The target is a plasmid stabilization protein from Gammaproteobacteria. Its binding site spans several strands and the neighboring loops and helices, mixing nonpolar patches with charged side chains.

Target sequence: MVIVWSKPAREDLHSIHQFIARDSKLYANRVTQDILAKVDVLATMPRLGRTVSEIGEENVREIGMYSYRILYELIGETVYIHGVIHKRRDFKHEDLQR

The starting design is a helical minibinder of 90 residues: SSEEQRRAILRFAAFIMLRVFKHRLEQAAKSEGVETEEAEQLEKKLVKKGEKVAKALEEGKITAKQARKLFKKLRKKYEKKVKELKKEQQ

The binder lays its first helix across the site, with some support from its third. Each candidate makes one binder mutation in the current lead, the best design up to that point, and is compared with it. All structures are computer models, and the effects on binding are predicted from them rather than measured.

## Candidate 1: Q5A

Binder Gln5, early in the first helix, only grazes target Asp90. Does Q5A leave less predicted affinity than the starting design has?

No, it leaves about the same. Ala5 makes no lasting contact, while binder Phe12 picks up target Lys87. The glutamine appears dispensable, and the starting design remains the current lead.

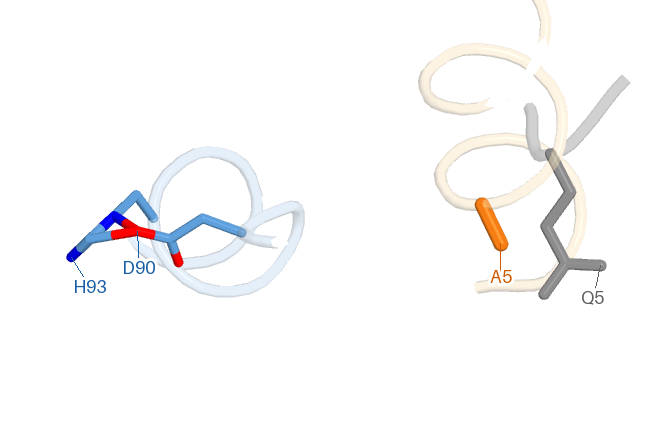
Q5A is shown near target Asp90 and His93, with the old side chain gray, the new one orange and the target's residues blue. The close-ups each come from a single predicted structure, whose polar contacts are dashed; the description keeps to bonds found in a majority of the models.

## Candidate 2: E4T

Next door, binder Glu4 has no stable contact with the target. Does the E4T candidate gain or lose affinity?

Neither; predicted affinity is essentially unchanged. Thr4 also stays free of the target, which probably explains why losing the charge matters little.

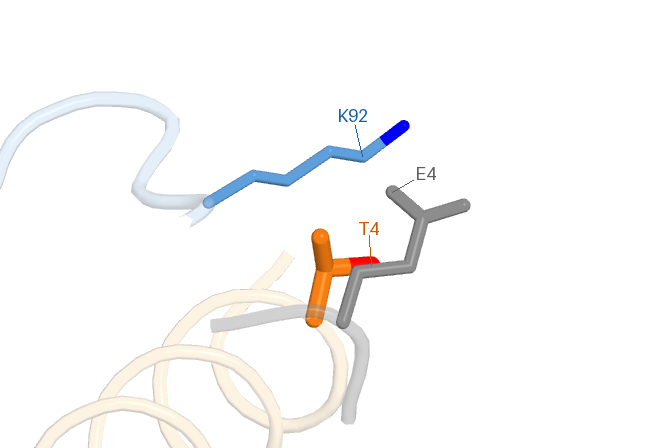
E4T is shown with target Lys92.

## Candidate 3: R19F

Midway along the first helix, binder Arg19 rests against target Pro8, forms a salt bridge with Asp12 and hydrogen-bonds to the backbone of His82. What does R19F do to binding?

It greatly weakens predicted binding, and the model finds no reliable placement for the binder. A likely cause is that phenylalanine supplies neither a positive charge nor a side-chain hydrogen bond.

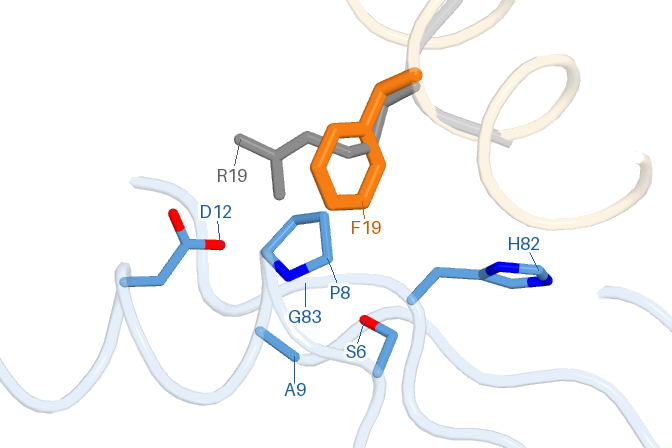
R19F is overlaid on the earlier design's pose, near target Pro8, Asp12 and His82.

## Candidate 4: V20T

Binder Val20 nestles against target Ile55 and His82. Does the V20T candidate retain less affinity than the current lead?

Yes, it is predicted to retain less, and its bound position is uncertain. Threonine has nearly the shape of valine, so the cost may come from burying a hydroxyl where a methyl group fits.

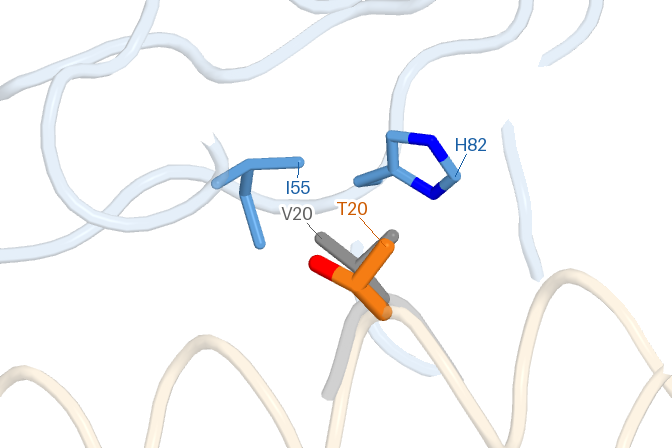
V20T is overlaid on the earlier design's pose, beside target Ile55 and His82.

## Candidate 5: R24Y

One helical turn further on, binder Arg24 forms salt bridges with target Glu57 and Glu73. Is affinity gained or lost with R24Y?

It is lost, according to the prediction. No dependable pose emerges, but a neutral aromatic ring is presumably a poorer partner for this acidic patch than arginine.

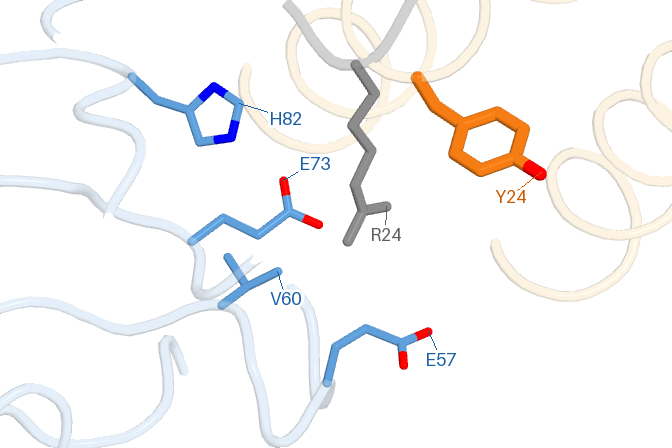
R24Y is shown with target Glu57, Val60, Glu73 and His82.

## Candidate 6: E4Q

Binder Glu4 has no steady partner on the target. What happens to binding when E4Q turns its acid into an amide?

Nothing notable; modelled binding holds steady. Gln4 finds no partner either, again suggesting that charge is unimportant here.

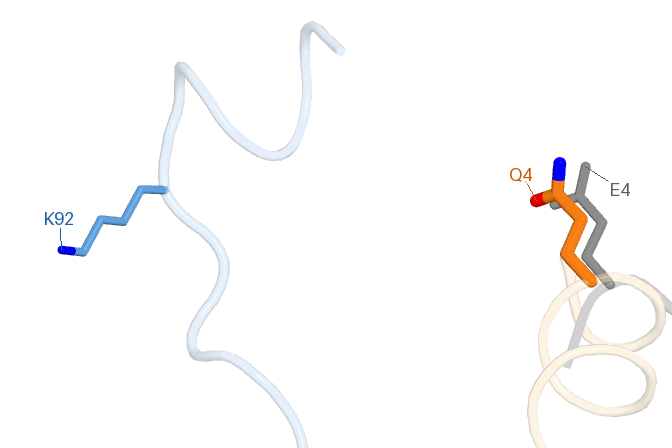
E4Q is shown with target Lys92.

## Candidate 7: E4D

E4D keeps the charge of the same unengaged binder glutamate but shortens the side chain. Does this candidate hold less affinity than the current lead?

No, its computed affinity is about the same. Asp4 makes no persistent contact, so length seems to matter as little as charge.

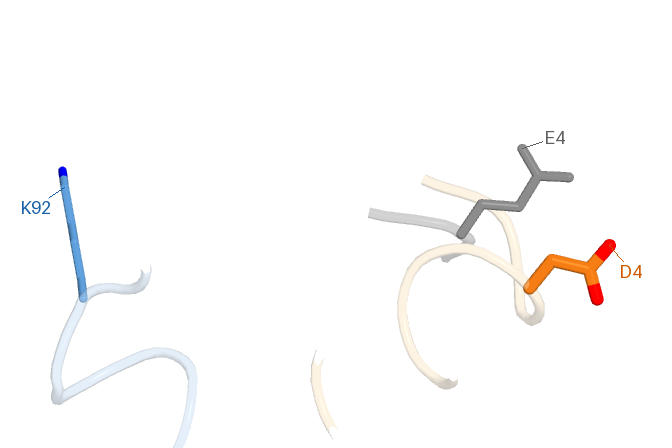
E4D is shown with target Lys92.

## Candidate 8: V20Q

V20Q puts a longer, polar side chain where binder Val20 meets target Ile55 and His82. Does affinity rise or fall?

Predicted affinity falls, and the binder cannot be placed with confidence. Together with the threonine result, this suggests that the spot prefers a compact nonpolar group.

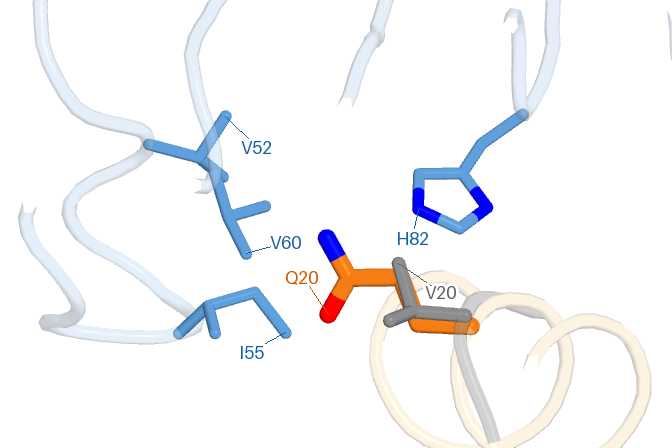
V20Q is overlaid on the earlier design's pose, among target Val52, Ile55, Val60 and His82.

## Candidate 9: R19Y

Binder Arg19 engages target Pro8, Asp12 and the His82 backbone. How does R19Y affect binding?

It weakens predicted binding and leaves the pose in doubt. Tyrosine can donate a hydrogen bond, but like phenylalanine it cannot form a salt bridge with target Asp12, which may be why both rings fall short.

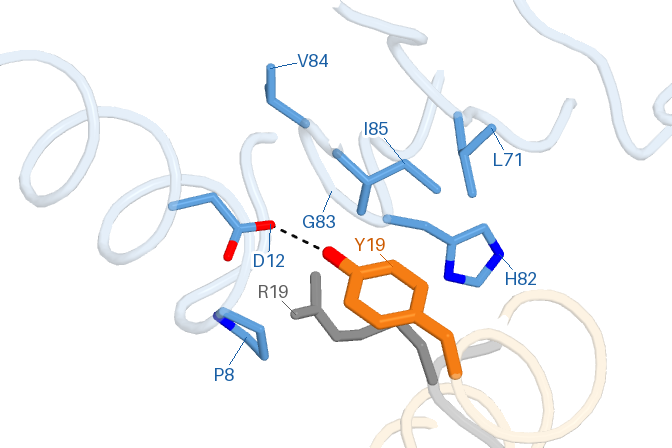
R19Y is shown with target residues including Pro8, Asp12, Leu71 and His82.

## Candidate 10: R24M

R24M places a flexible, uncharged chain where binder Arg24 pairs with target Glu57 and Glu73. Does the candidate keep less affinity than the current lead?

Yes, far less is predicted, with no trustworthy bound arrangement. Length and flexibility apparently cannot substitute for positive charge. The starting design is still the current lead.

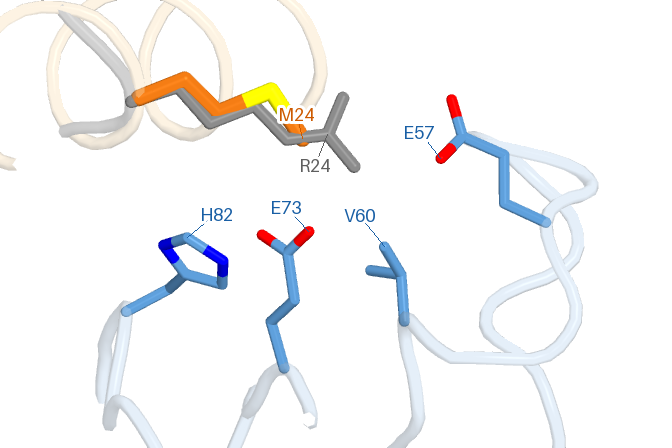
R24M is overlaid on the earlier design's pose, near target Glu57, Val60, Glu73 and His82.

## Candidate 11: Q27L

Toward the end of the first helix, binder Gln27 lies against target Tyr80. Does the Q27L candidate gain or lose affinity?

It gains a great deal of predicted affinity and becomes the current lead. Leu27 touches the same tyrosine, so the benefit probably lies in the quality of the contact: leucine can cover an aromatic ring without the cost of stripping water from an amide.

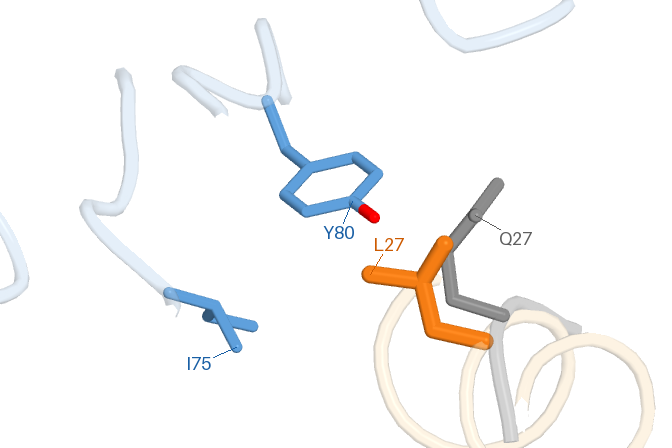
Q27L is shown with target Ile75 and Tyr80.

## Candidate 12: L27S

Binder Leu27 now sits on target Tyr80. What does L27S do to binding?

It sharply weakens computed binding, so leucine stays. Ser27 scarcely reaches the tyrosine, supporting the idea that this position needs nonpolar bulk.

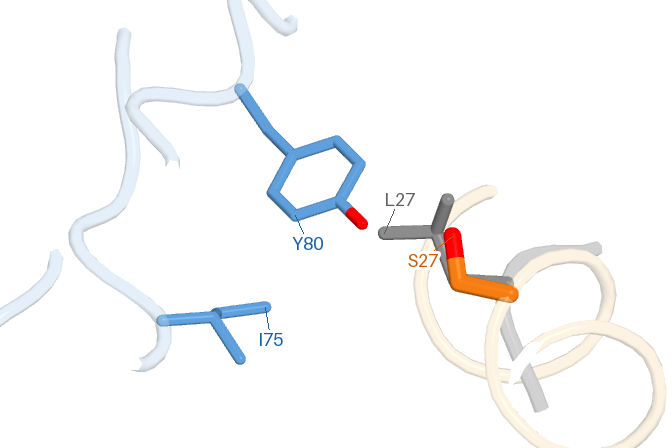
L27S is shown with target Ile75 and Tyr80.

## Candidate 13: R24H

Binder Arg24 still makes its salt bridges to target Glu57 and Glu73. Does R24H leave less affinity than the current lead has?

Yes, predicted affinity drops, and arginine is kept. His24 touches and hydrogen-bonds to target Glu73, but the salt bridges are gone. Shorter and mostly neutral, histidine seems to lack the charge pairing that tyrosine and methionine also miss.

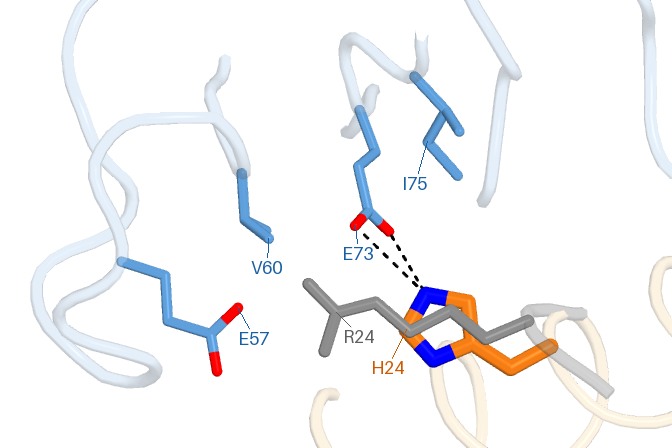
R24H is shown with target Glu57, Val60, Glu73 and Ile75.

## Candidate 14: H23F

Binder His23 fits against target Ser6, Tyr80 and His82, and hydrogen-bonds to that histidine. Is affinity gained or lost with H23F?

It is gained in the prediction, and H23F joins Q27L in the current lead. Phe23 keeps the same neighbors without the hydrogen bond. A more hydrophobic ring among the target's aromatic side chains plausibly outweighs that loss.

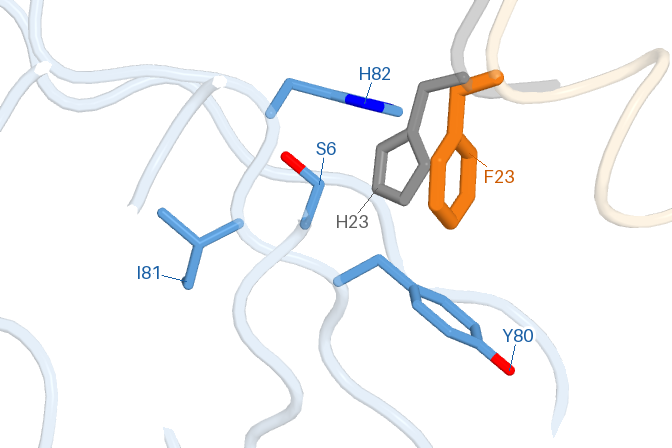
H23F is shown with target Ser6, Tyr80, Ile81 and His82.

## Candidate 15: F12Q

Earlier in the first helix, binder Phe12 presses against target Arg69, Ile85 and Phe91 in the current lead. How does F12Q affect binding?

It greatly strengthens predicted binding and is carried forward. Gln12 hydrogen-bonds to target Arg69 and the backbone of His86 while touching Ile85 and Arg88. Elsewhere, binder Ile16 gains contact with target Ile85, and binder Met17 loses contact with target Ile55. The amide probably satisfies polar groups that a phenyl ring can only cover.

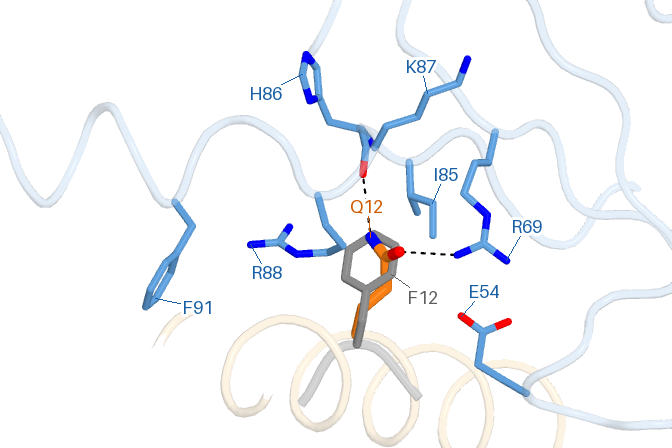
F12Q is shown with target residues including Arg69, Ile85, His86, Arg88 and Phe91.

## Candidate 16: Q12W

Binder Gln12 hydrogen-bonds to target Arg69 and the His86 backbone, and lies against Ile85 and Arg88. Does the Q12W candidate retain less affinity than the current lead?

Yes, it is predicted to retain far less, so glutamine stays. Trp12 leans on target Arg69 and Ile85 but forms no hydrogen bond to the target. As with phenylalanine, aromatic bulk appears to be a poor trade for well-placed polar contacts.

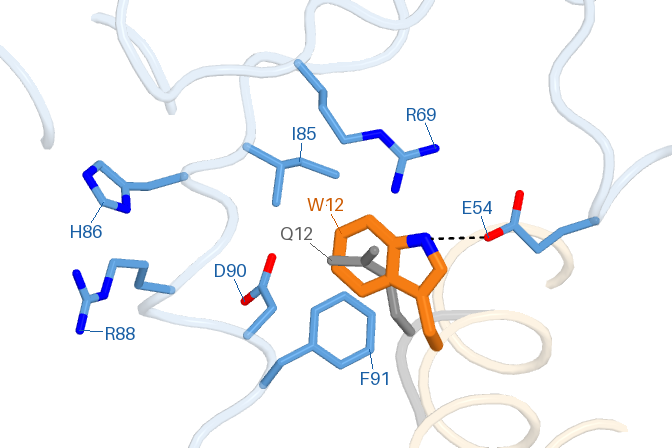
Q12W is shown with target residues including Arg69, Ile85, His86 and Arg88.

## Candidate 17: A8F

Binder Ala8, a turn earlier in the helix, has a backbone hydrogen bond to target Arg88. Does affinity rise or fall with A8F?

Neither; computed affinity is about level, and the current lead stands. Phe8 rests against target Arg88 in place of the hydrogen bond, possibly an even exchange.

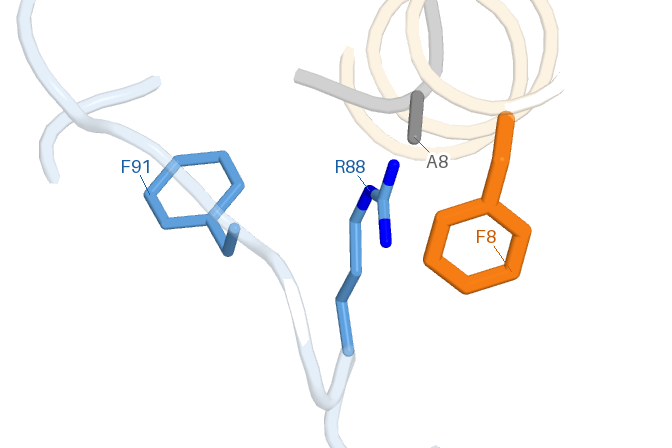
A8F is shown with target Arg88 and Phe91.

## Candidate 18: A8G

A8G removes the methyl group of binder Ala8, the residue with a backbone hydrogen bond to target Arg88. What does this do to binding?

Nothing notable; predicted binding holds steady, and alanine is kept. Gly8 only brushes target Arg88. In the third helix, binder Arg68 loses its hydrogen bonds to the backbone of target Ser53 and Ile55 and settles against Ile55 instead. The contacts alone do not explain why these shifts cost so little.

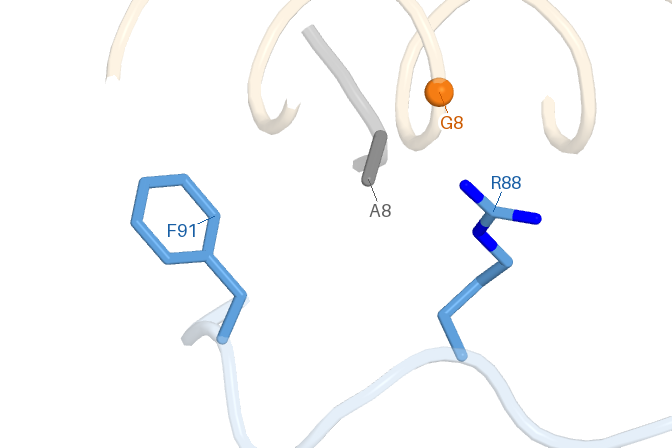
A8G is shown with target Arg88 and Phe91.

## Which design comes out ahead?

The best design combines Q27L, H23F and F12Q. It is predicted to bind far better than the start, and its interface is modelled with confidence.

Its sequence is: SSEEQRRAILRQAAFIMLRVFKFRLELAAKSEGVETEEAEQLEKKLVKKGEKVAKALEEGKITAKQARKLFKKLRKKYEKKVKELKKEQQ

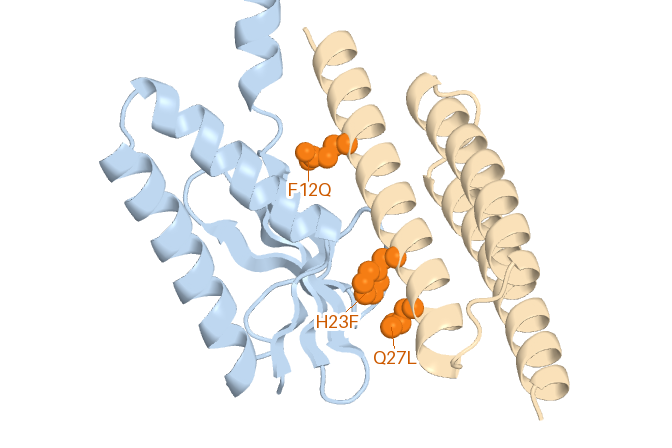
The whole final complex is shown with the target pale blue, the binder pale orange and the side chains changed by F12Q, H23F and Q27L as orange spheres.

## What does this target want from a binder?

The predictions favor a helix that matches the site's chemistry patch by patch. Nonpolar side chains suit the surface around target Ile55, Tyr80 and His82: a compact valine at binder position 20, phenylalanine at 23 and leucine at 27. Arginine is preferred at binder position 19, facing target Asp12, and at 24, facing target Glu57 and Glu73. Binder position 12 does best with glutamine, whose amide reaches target Arg69 and the His86 backbone.

Binder Ala13 and Ile16 add packing, and binder Arg68 hydrogen-bonds to the target loop from Ser53 to Ile55, though no mutation tests these residues. Binder positions 4, 5 and 8 tolerate the substitutions tried, without predicted benefit.

The predictions argue against replacing binder Arg19 or Arg24 with neutral residues, putting polar side chains at 20 or 27, and placing a large aromatic ring at 12.